The site on this bacterial cysteine-rich CPCC domain-containing protein posed a problem of mixed chemistry: aromatic and aliphatic side chains lay among many carboxylates, much of the surface being loop. A binder had to cover the nonpolar groups without leaving the neighboring charges stripped of water and unpaired. All structures and binding outcomes here were predictions, with no laboratory measurement behind them.

Target sequence: MMKKGEYLCPCCMNYSLSTEREYEVCSICGWEDDPVQFDDPDFYGGANQMSLNDARKCFEKYTNINCKKIKA

Starting minibinder, 93 residues: LRELRRILAGAPNLSPGELREAARLLRREKVRELRRRGIELLEVRPEESGSGLTYFQFTYRKRGREQAINFPLADVSEPDAVPKIIRFIARAQ

Co-folded model of the target and the binder:
């Protein structure tokens, strides 16, 4: 049982979040769970420097415990 | 405060006039509390994303920088949205 894992991070698909769509930062990939980007995965101008779909591609390509380029 | 929640409880299909009124009430409700925290709330605007998602954009100045944060209409309509919005703006370093 994960300590906080009731909610799936929409970027990396790990159960790393204790809330959904409330700007919680995933401890694994670094995605900030912006509710507008959650509802519109191609939305730019949210809390992250890329859209959710871009972040998903970034995480898939690197397959690491954080997606550093999302924050940078 | 209770009037804001009553208008938003009529979601998901608010008229443009209702959206503007909700934005006005949101701005009024939060401007004093954010100012006490050193944050100047500049504007609250209803917006629509490219896919048709209605959201509210909060523009504020914190430490001399203008920033924005967005909340979908559905999120703003929830009972505890007000303290969450303030808490998140205050945490956004």
């Amino acid at each position: 049982m994960m300590k906080k894992g009731e909610y799936l991070c929409p970027c990396c698909m790990n159960y790393s979040l204790s809330t959904e769509r409330e700007y919680e930062v995933c401890s694994i990939c670094g995605w900030e769970d912006d509710p507008v980007q959650f509802d519109d995965p191609d939305f730019y101008g949210g809390a992250n420097q890329m859209s959710l779909n871009d972040a998903r591609k970034c995480f898939e390509k690197y397959t690491n415990i954080n997606c550093k380029k999302i924050k940078a | 405060l209770r009037e804001l929640r009553r208008i938003l409880a009529g979601a998901p299909n608010l008229s443009p006039g209702e959206l503007r009124e909700a934005a006005r009430l949101l701005r009024r409700e939060k401007v004093r509390e954010l100012r006490r925290r050193g944050i100047e709330l500049l504007e609250v605007r209803p917006e629509e994303s490219g896919s048709g998602l209605t959201y509210f954009q909060f523009t504020y100045r914190k430490r001399g920088r203008e920033q924005a944060i967005n909340f979908p209409l559905a999120d703003v309509s929830e009972p505890d949205a007000v303290p969450k919005i303030i808490r998140f703006i205050a945490r956004a370093q």

In the starting model, binder S49 and S51 hydrogen-bonded to target D40, while binder L53, Y55 and P72 together covered target P35, V36, D39 and F43. Binder I69 and F71 lay against target Y23, to which binder N70 made a backbone hydrogen bond. Salt bridges joined binder D75 to target R21 and binder K84 to target E22. This design was the first reference, meaning the best design so far, on which each mutant was built and against which it was ranked. Below, residues belong to the binder unless marked as the target's.

## Mutant 1: I69V+K84N

I69V+K84N was a poorer predicted binder than the reference and was dropped. I69 had rested on target Y23, and K84 had paired with target E22. Valine shortened the first side chain and asparagine removed the charge of the second, but the mutant could not be placed reliably, and neither mutation could be blamed alone.

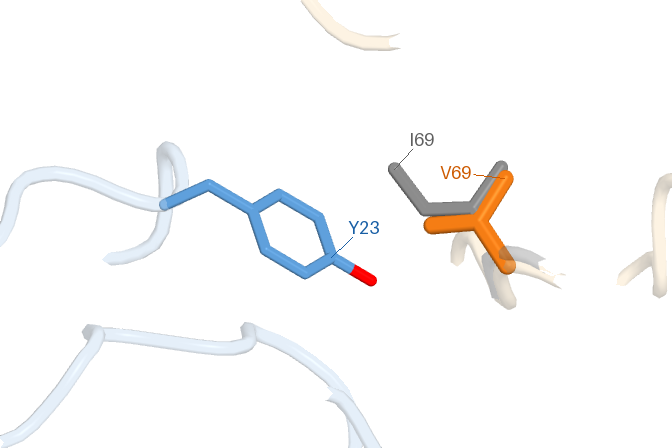
I69V overlaid on the reference pose, with the old side chain in gray, the new one in orange and target Y23 in blue. The close-ups each come from a single predicted structure, whose polar contacts are dashed; the text follows the consensus of the predictions, so the two can differ.

## Mutant 2: P72L+K84T

The calculation disfavored P72L+K84T. P72 had fitted against target P35 and V36, and leucine replaced its compact ring with a larger, flexible group. Threonine could not reproduce the K84 salt bridge to target E22. Either change may have mattered, as no dependable model of the new contacts emerged.

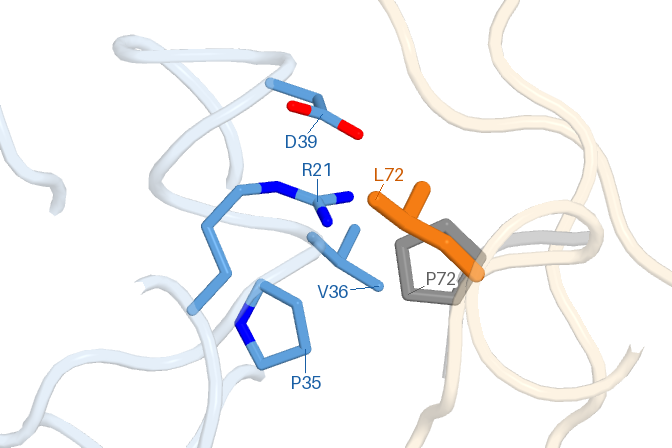
P72L superimposed on the reference pose, near target R21, P35, V36 and D39.

## Mutant 3: D75A

D75A underperformed in silico, leaving the start as the reference. Alanine removed the carboxylate that had paired with target R21, the basic residue in an otherwise acidic site. The mutant's binding geometry was uncertain, but this single change suggested that the salt bridge was useful.

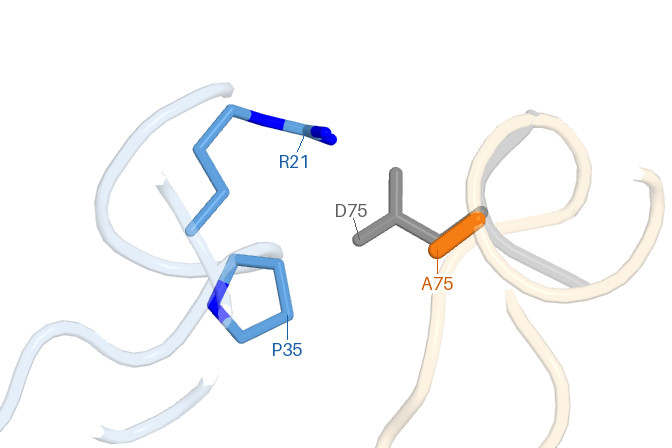
D75A laid onto the reference pose, with target R21 and P35.

## Mutant 4: F88N

F88N ranked far better and became the reference. The phenylalanine on helix 4 had only grazed target E22 and Y23, whereas asparagine settled against both. Target E22 also exchanged its salt bridge with K84 for one with R91. A smaller side chain plausibly let this helix sit more comfortably against the target.

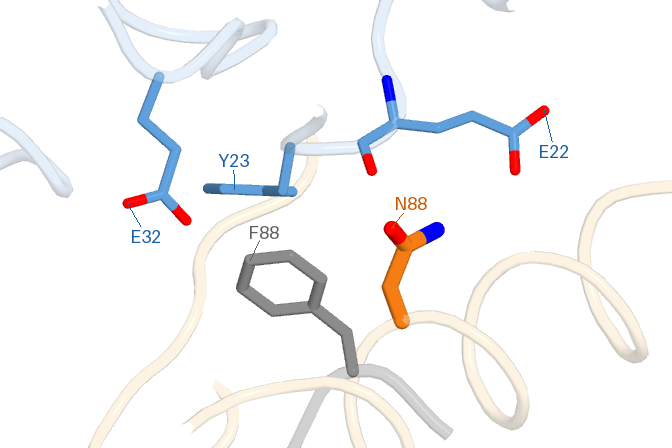
F88N beside target E22, Y23 and E32.

## Mutant 5: S51H+N70W

S51H+N70W was predicted to bind far more weakly. S51 had hydrogen-bonded to target D40, and N70 had touched target V36 while making its backbone bond to target Y23. Both gave way to bulkier rings, so crowding was a reasonable guess, though there was no trustworthy complex in which to locate it.

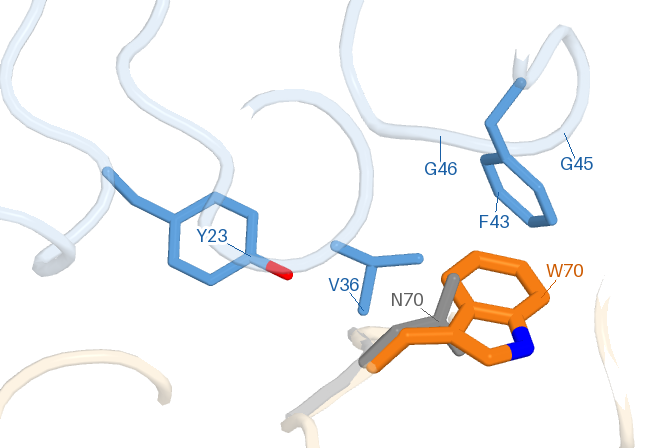
N70W overlaid on the reference pose, among target Y23, V36, F43, G45 and G46.

## Mutant 6: S49A

S49A ranked far worse than the reference. The serine had hydrogen-bonded to target D40 and leaned on target F43, and the alanine's contacts could not be assigned with confidence. Since the two residues differ only by a hydroxyl, the result pointed to that hydrogen bond as an important anchor.

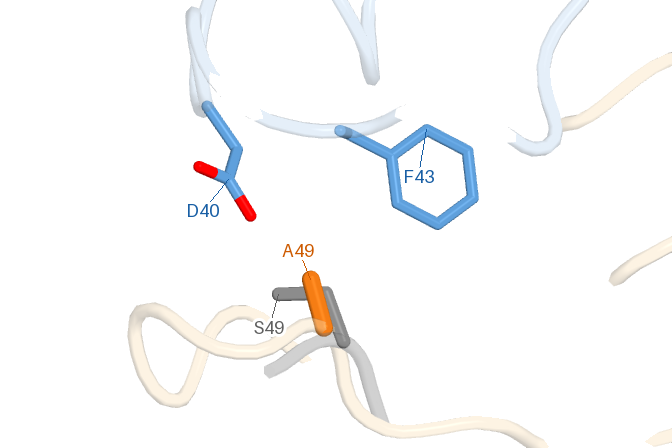
S49A with target D40 and F43.

## Mutant 7: I69V+F71Y

I69V+F71Y was disfavored by the calculation and was not kept. Both new residues still met target Y23, and Y71 also reached target P35. On helix 4, however, K84 lost touch with target E22 and N88 with target Y23. Those losses may have outweighed the gain, though they could not be traced to either mutation.

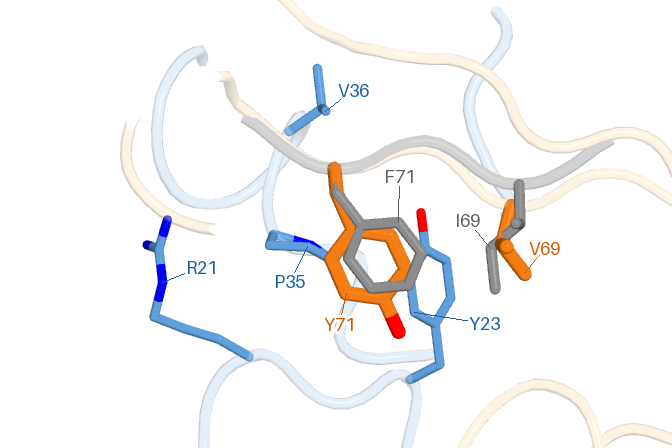
F71Y and I69V near target R21, Y23, P35 and V36.

## Mutant 8: N88D

N88D gave a much poorer predicted binder. N88 had sat against target E22 and Y23, and aspartate offered nearly the same shape with a negative charge. Repulsion from target E22, or the cost of desolvating a carboxylate, was the likely cause, although the mutant's placement remained unresolved.

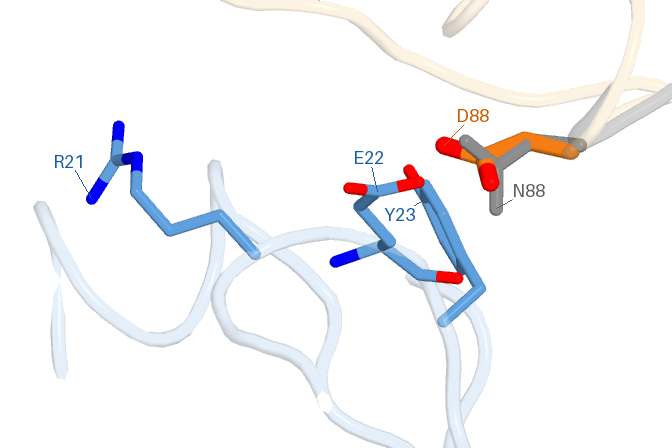
N88D superimposed on the reference pose, beside target R21, E22 and Y23.

## Mutant 9: I69L

With I69L, the design ranked worse. Leucine contacted target Y23 just as isoleucine had, so the contacts did not explain the result. Position 69 lies in strand 3, and the general preference of strands for β-branched residues may have contributed.

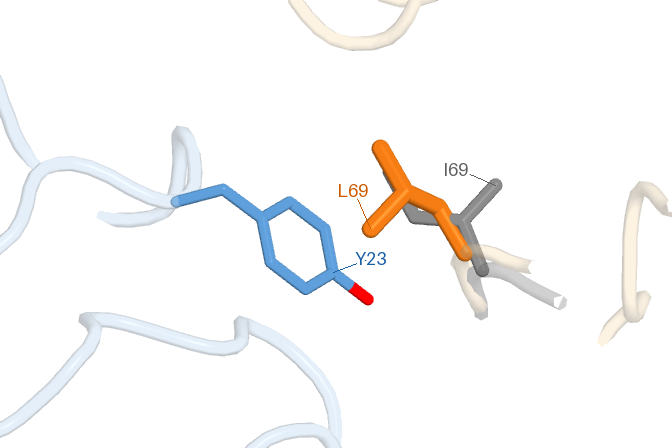
I69L against target Y23.

## Mutant 10: G50A+I69V

G50A+I69V underperformed by a wide margin in silico. G50 had only brushed target D40, but it sat between the serines that bonded to it, while I69 had contacted target Y23. Glycine permits backbone angles that are costly for alanine, so the loop may have been strained. The complex was too uncertain to confirm this or exclude an effect of I69V.

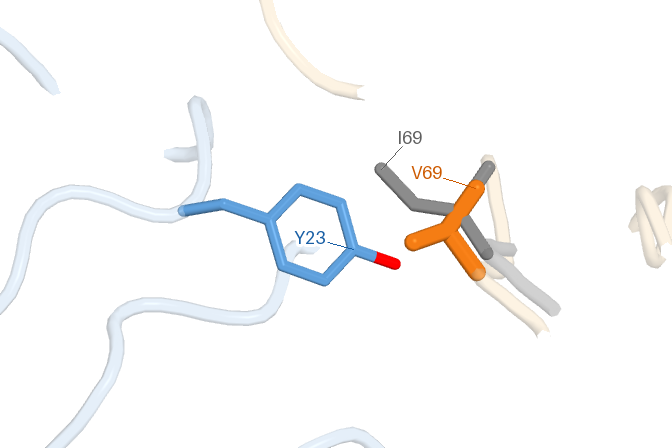
I69V next to target Y23.

## Mutant 11: G50A+S51K

The calculation strongly disfavored G50A+S51K, and the F88N design remained the reference. The mutations removed both the flexible glycine and the S51 hydroxyl directed at target D40. Lysine could in principle pair with that aspartate, but no convincing bound arrangement was found. Local geometry may have mattered more here than opposite charge.

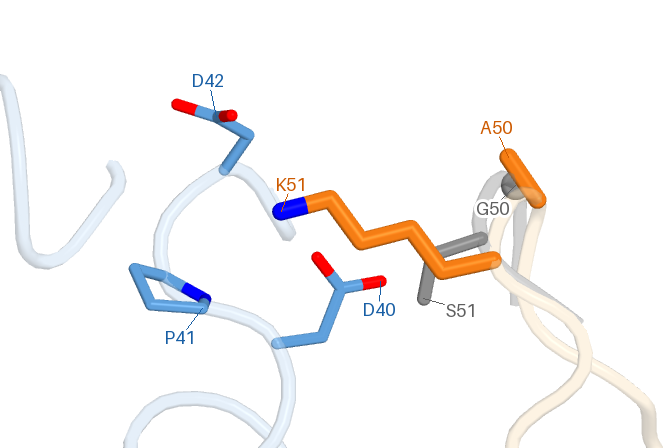
S51K and G50A laid onto the reference pose, near target D40, P41 and D42.

## Mutant 12: N88V

N88V was predicted to bind more tightly and was carried forward. Valine touched target E22 and Y23, as asparagine had, so the amide appeared dispensable. A compact nonpolar group probably suited the tyrosine ring and the glutamate's methylenes better. Taken together, phenylalanine, asparagine, aspartate and valine suggested a preference for a small, uncharged residue here.

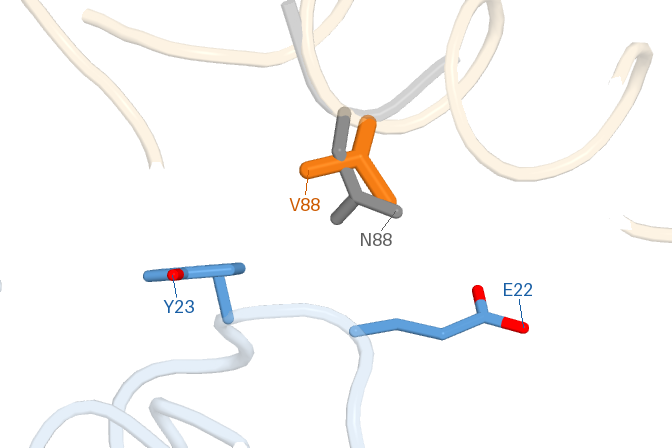
N88V beside target E22 and Y23.

## Mutant 13: S49T+A92R

S49T+A92R outperformed the reference in silico and replaced it. T49 kept the hydrogen bond to target D40 and the contact with target F43, and added packing against that aspartate. A92 had made no lasting contact, whereas R92 lay against target Y23 and formed a salt bridge with target E32. F71 also gained contact with target P35. Both mutations offered plausible benefits, and their shares could not be separated.

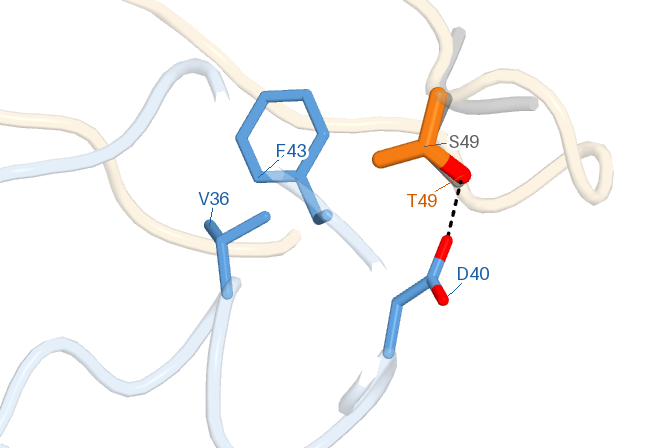
S49T with target V36, D40 and F43.

## Mutant 14: T49Y

T49Y was a poorer predicted binder and was set aside. Tyrosine still covered target D40 and F43, but the hydrogen bond from position 49 disappeared. So did the bond from S51 to target D40 and the contact of L53 with target D39. The long ring probably carried its hydroxyl past the carboxylate and disturbed the adjacent loop.

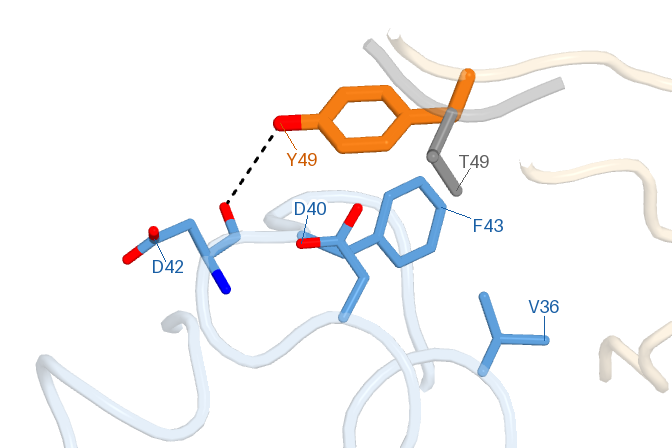
T49Y among target V36, D40, D42 and F43.

## Mutant 15: F71Y+A74K

F71Y+A74K ranked about level with the reference, which was retained. Y71 met target Y23 and P35 as F71 had. Where A74 had no steady partner, K74 formed a salt bridge with target D39 but also approached the positive charge of target R21. K84 regained its bridge to target E22. The added attraction and repulsion may have roughly cancelled.

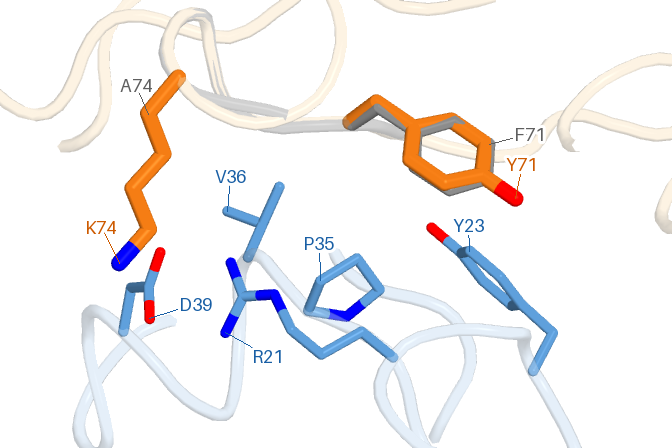
F71Y and A74K near target R21, Y23, P35, V36 and D39.

## Mutant 16: F58H+I69V

The calculation favored F58H+I69V, which became the reference. Position 58, on strand 2, had no stable target contact before or after, and V69 preserved the contact with target Y23. R91 lost a hydrogen bond to the backbone of target E22. These contacts did not account for the gain. I69V had earlier appeared in poorer mutants with other partners and was never tested alone, so neither mutation could be credited.

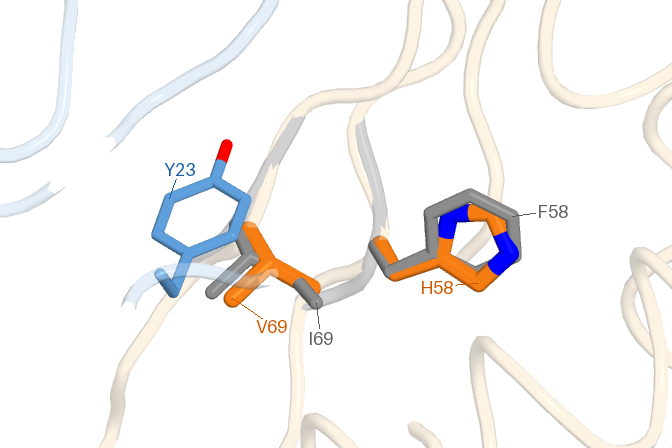
I69V and F58H, shown with target Y23.

## Mutant 17: G50V+R92V

Weaker binding was predicted for G50V+R92V. V92 only skimmed target Y23 and E32, where arginine had supplied packing and a salt bridge. R91 traded its bridge to target E22 for a hydrogen bond to that residue's backbone, and V50 lacked the glycine's faint contact with target D40. The lost charge pairs were a plausible cause, though a stiffer loop could also have contributed.

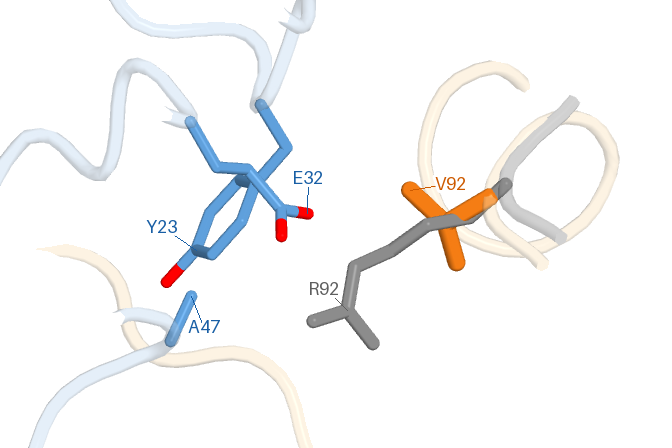
R92V beside target Y23, E32 and A47.

## Mutant 18: Y55F+V69G

Y55F+V69G ranked worse and was not adopted. F55 preserved the tyrosine's contacts with target V36 and F43. G69, in contrast, scarcely reached target Y23, and F71 lost contact with target P35. This suggested a cost from removing the side chain on strand 3, although a role for the Y55 hydroxyl could not be excluded.

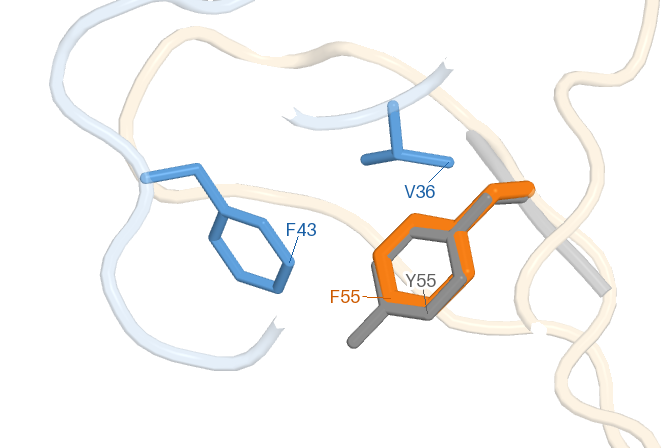
Y55F against target V36 and F43.

## The best-ranked design

Mutant 16 was the best overall and ranked far better than the start, from which it differed by S49T+F58H+I69V+F88V+A92R. Its interface was predicted with confidence.

Final sequence: LRELRRILAGAPNLSPGELREAARLLRREKVRELRRRGIELLEVRPEETGSGLTYFQHTYRKRGREQAVNFPLADVSEPDAVPKIIRVIARRQ

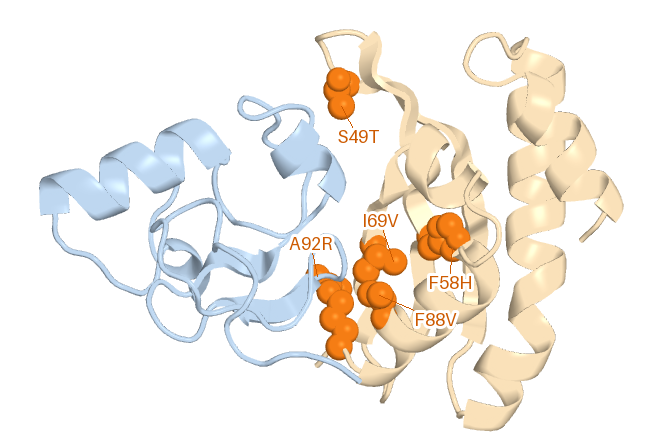
The whole final complex, with the target in pale blue, the binder in pale orange and the side chains that differ from the start as orange spheres.

## What the predictions favored

At target D40 and F43, the predictions favored a short hydroxyl side chain, serine or threonine, at binder position 49. Alanine and tyrosine both ranked lower. Every mutant that altered the adjoining G50 or S51 also fell behind, although each carried a second mutation.

The nonpolar center of the best model rested on L53, Y55, N70 and P72 around target V36, with V69 and F71 against target Y23. Position 69 was best served by a β-branched residue, isoleucine or valine. At position 88, facing target E22 and Y23, single mutations gave a clear preference for a compact, uncharged side chain, with valine ahead of asparagine.

Around this center, the favored design matched the target's charges: D75 paired with target R21, R87 and R91 with target E22, and R92 with target E32. Extra positive charge at position 74, close to target R21, brought no evident gain in the pair tested. The calculations argued against a large ring or a carboxylate at 88, leucine at 69, and loss of the acid at 75 or the short hydroxyl at 49. Less directly, they also argued against added bulk at 50, 51 and 70, glycine at 69, and a short nonpolar residue in place of R92.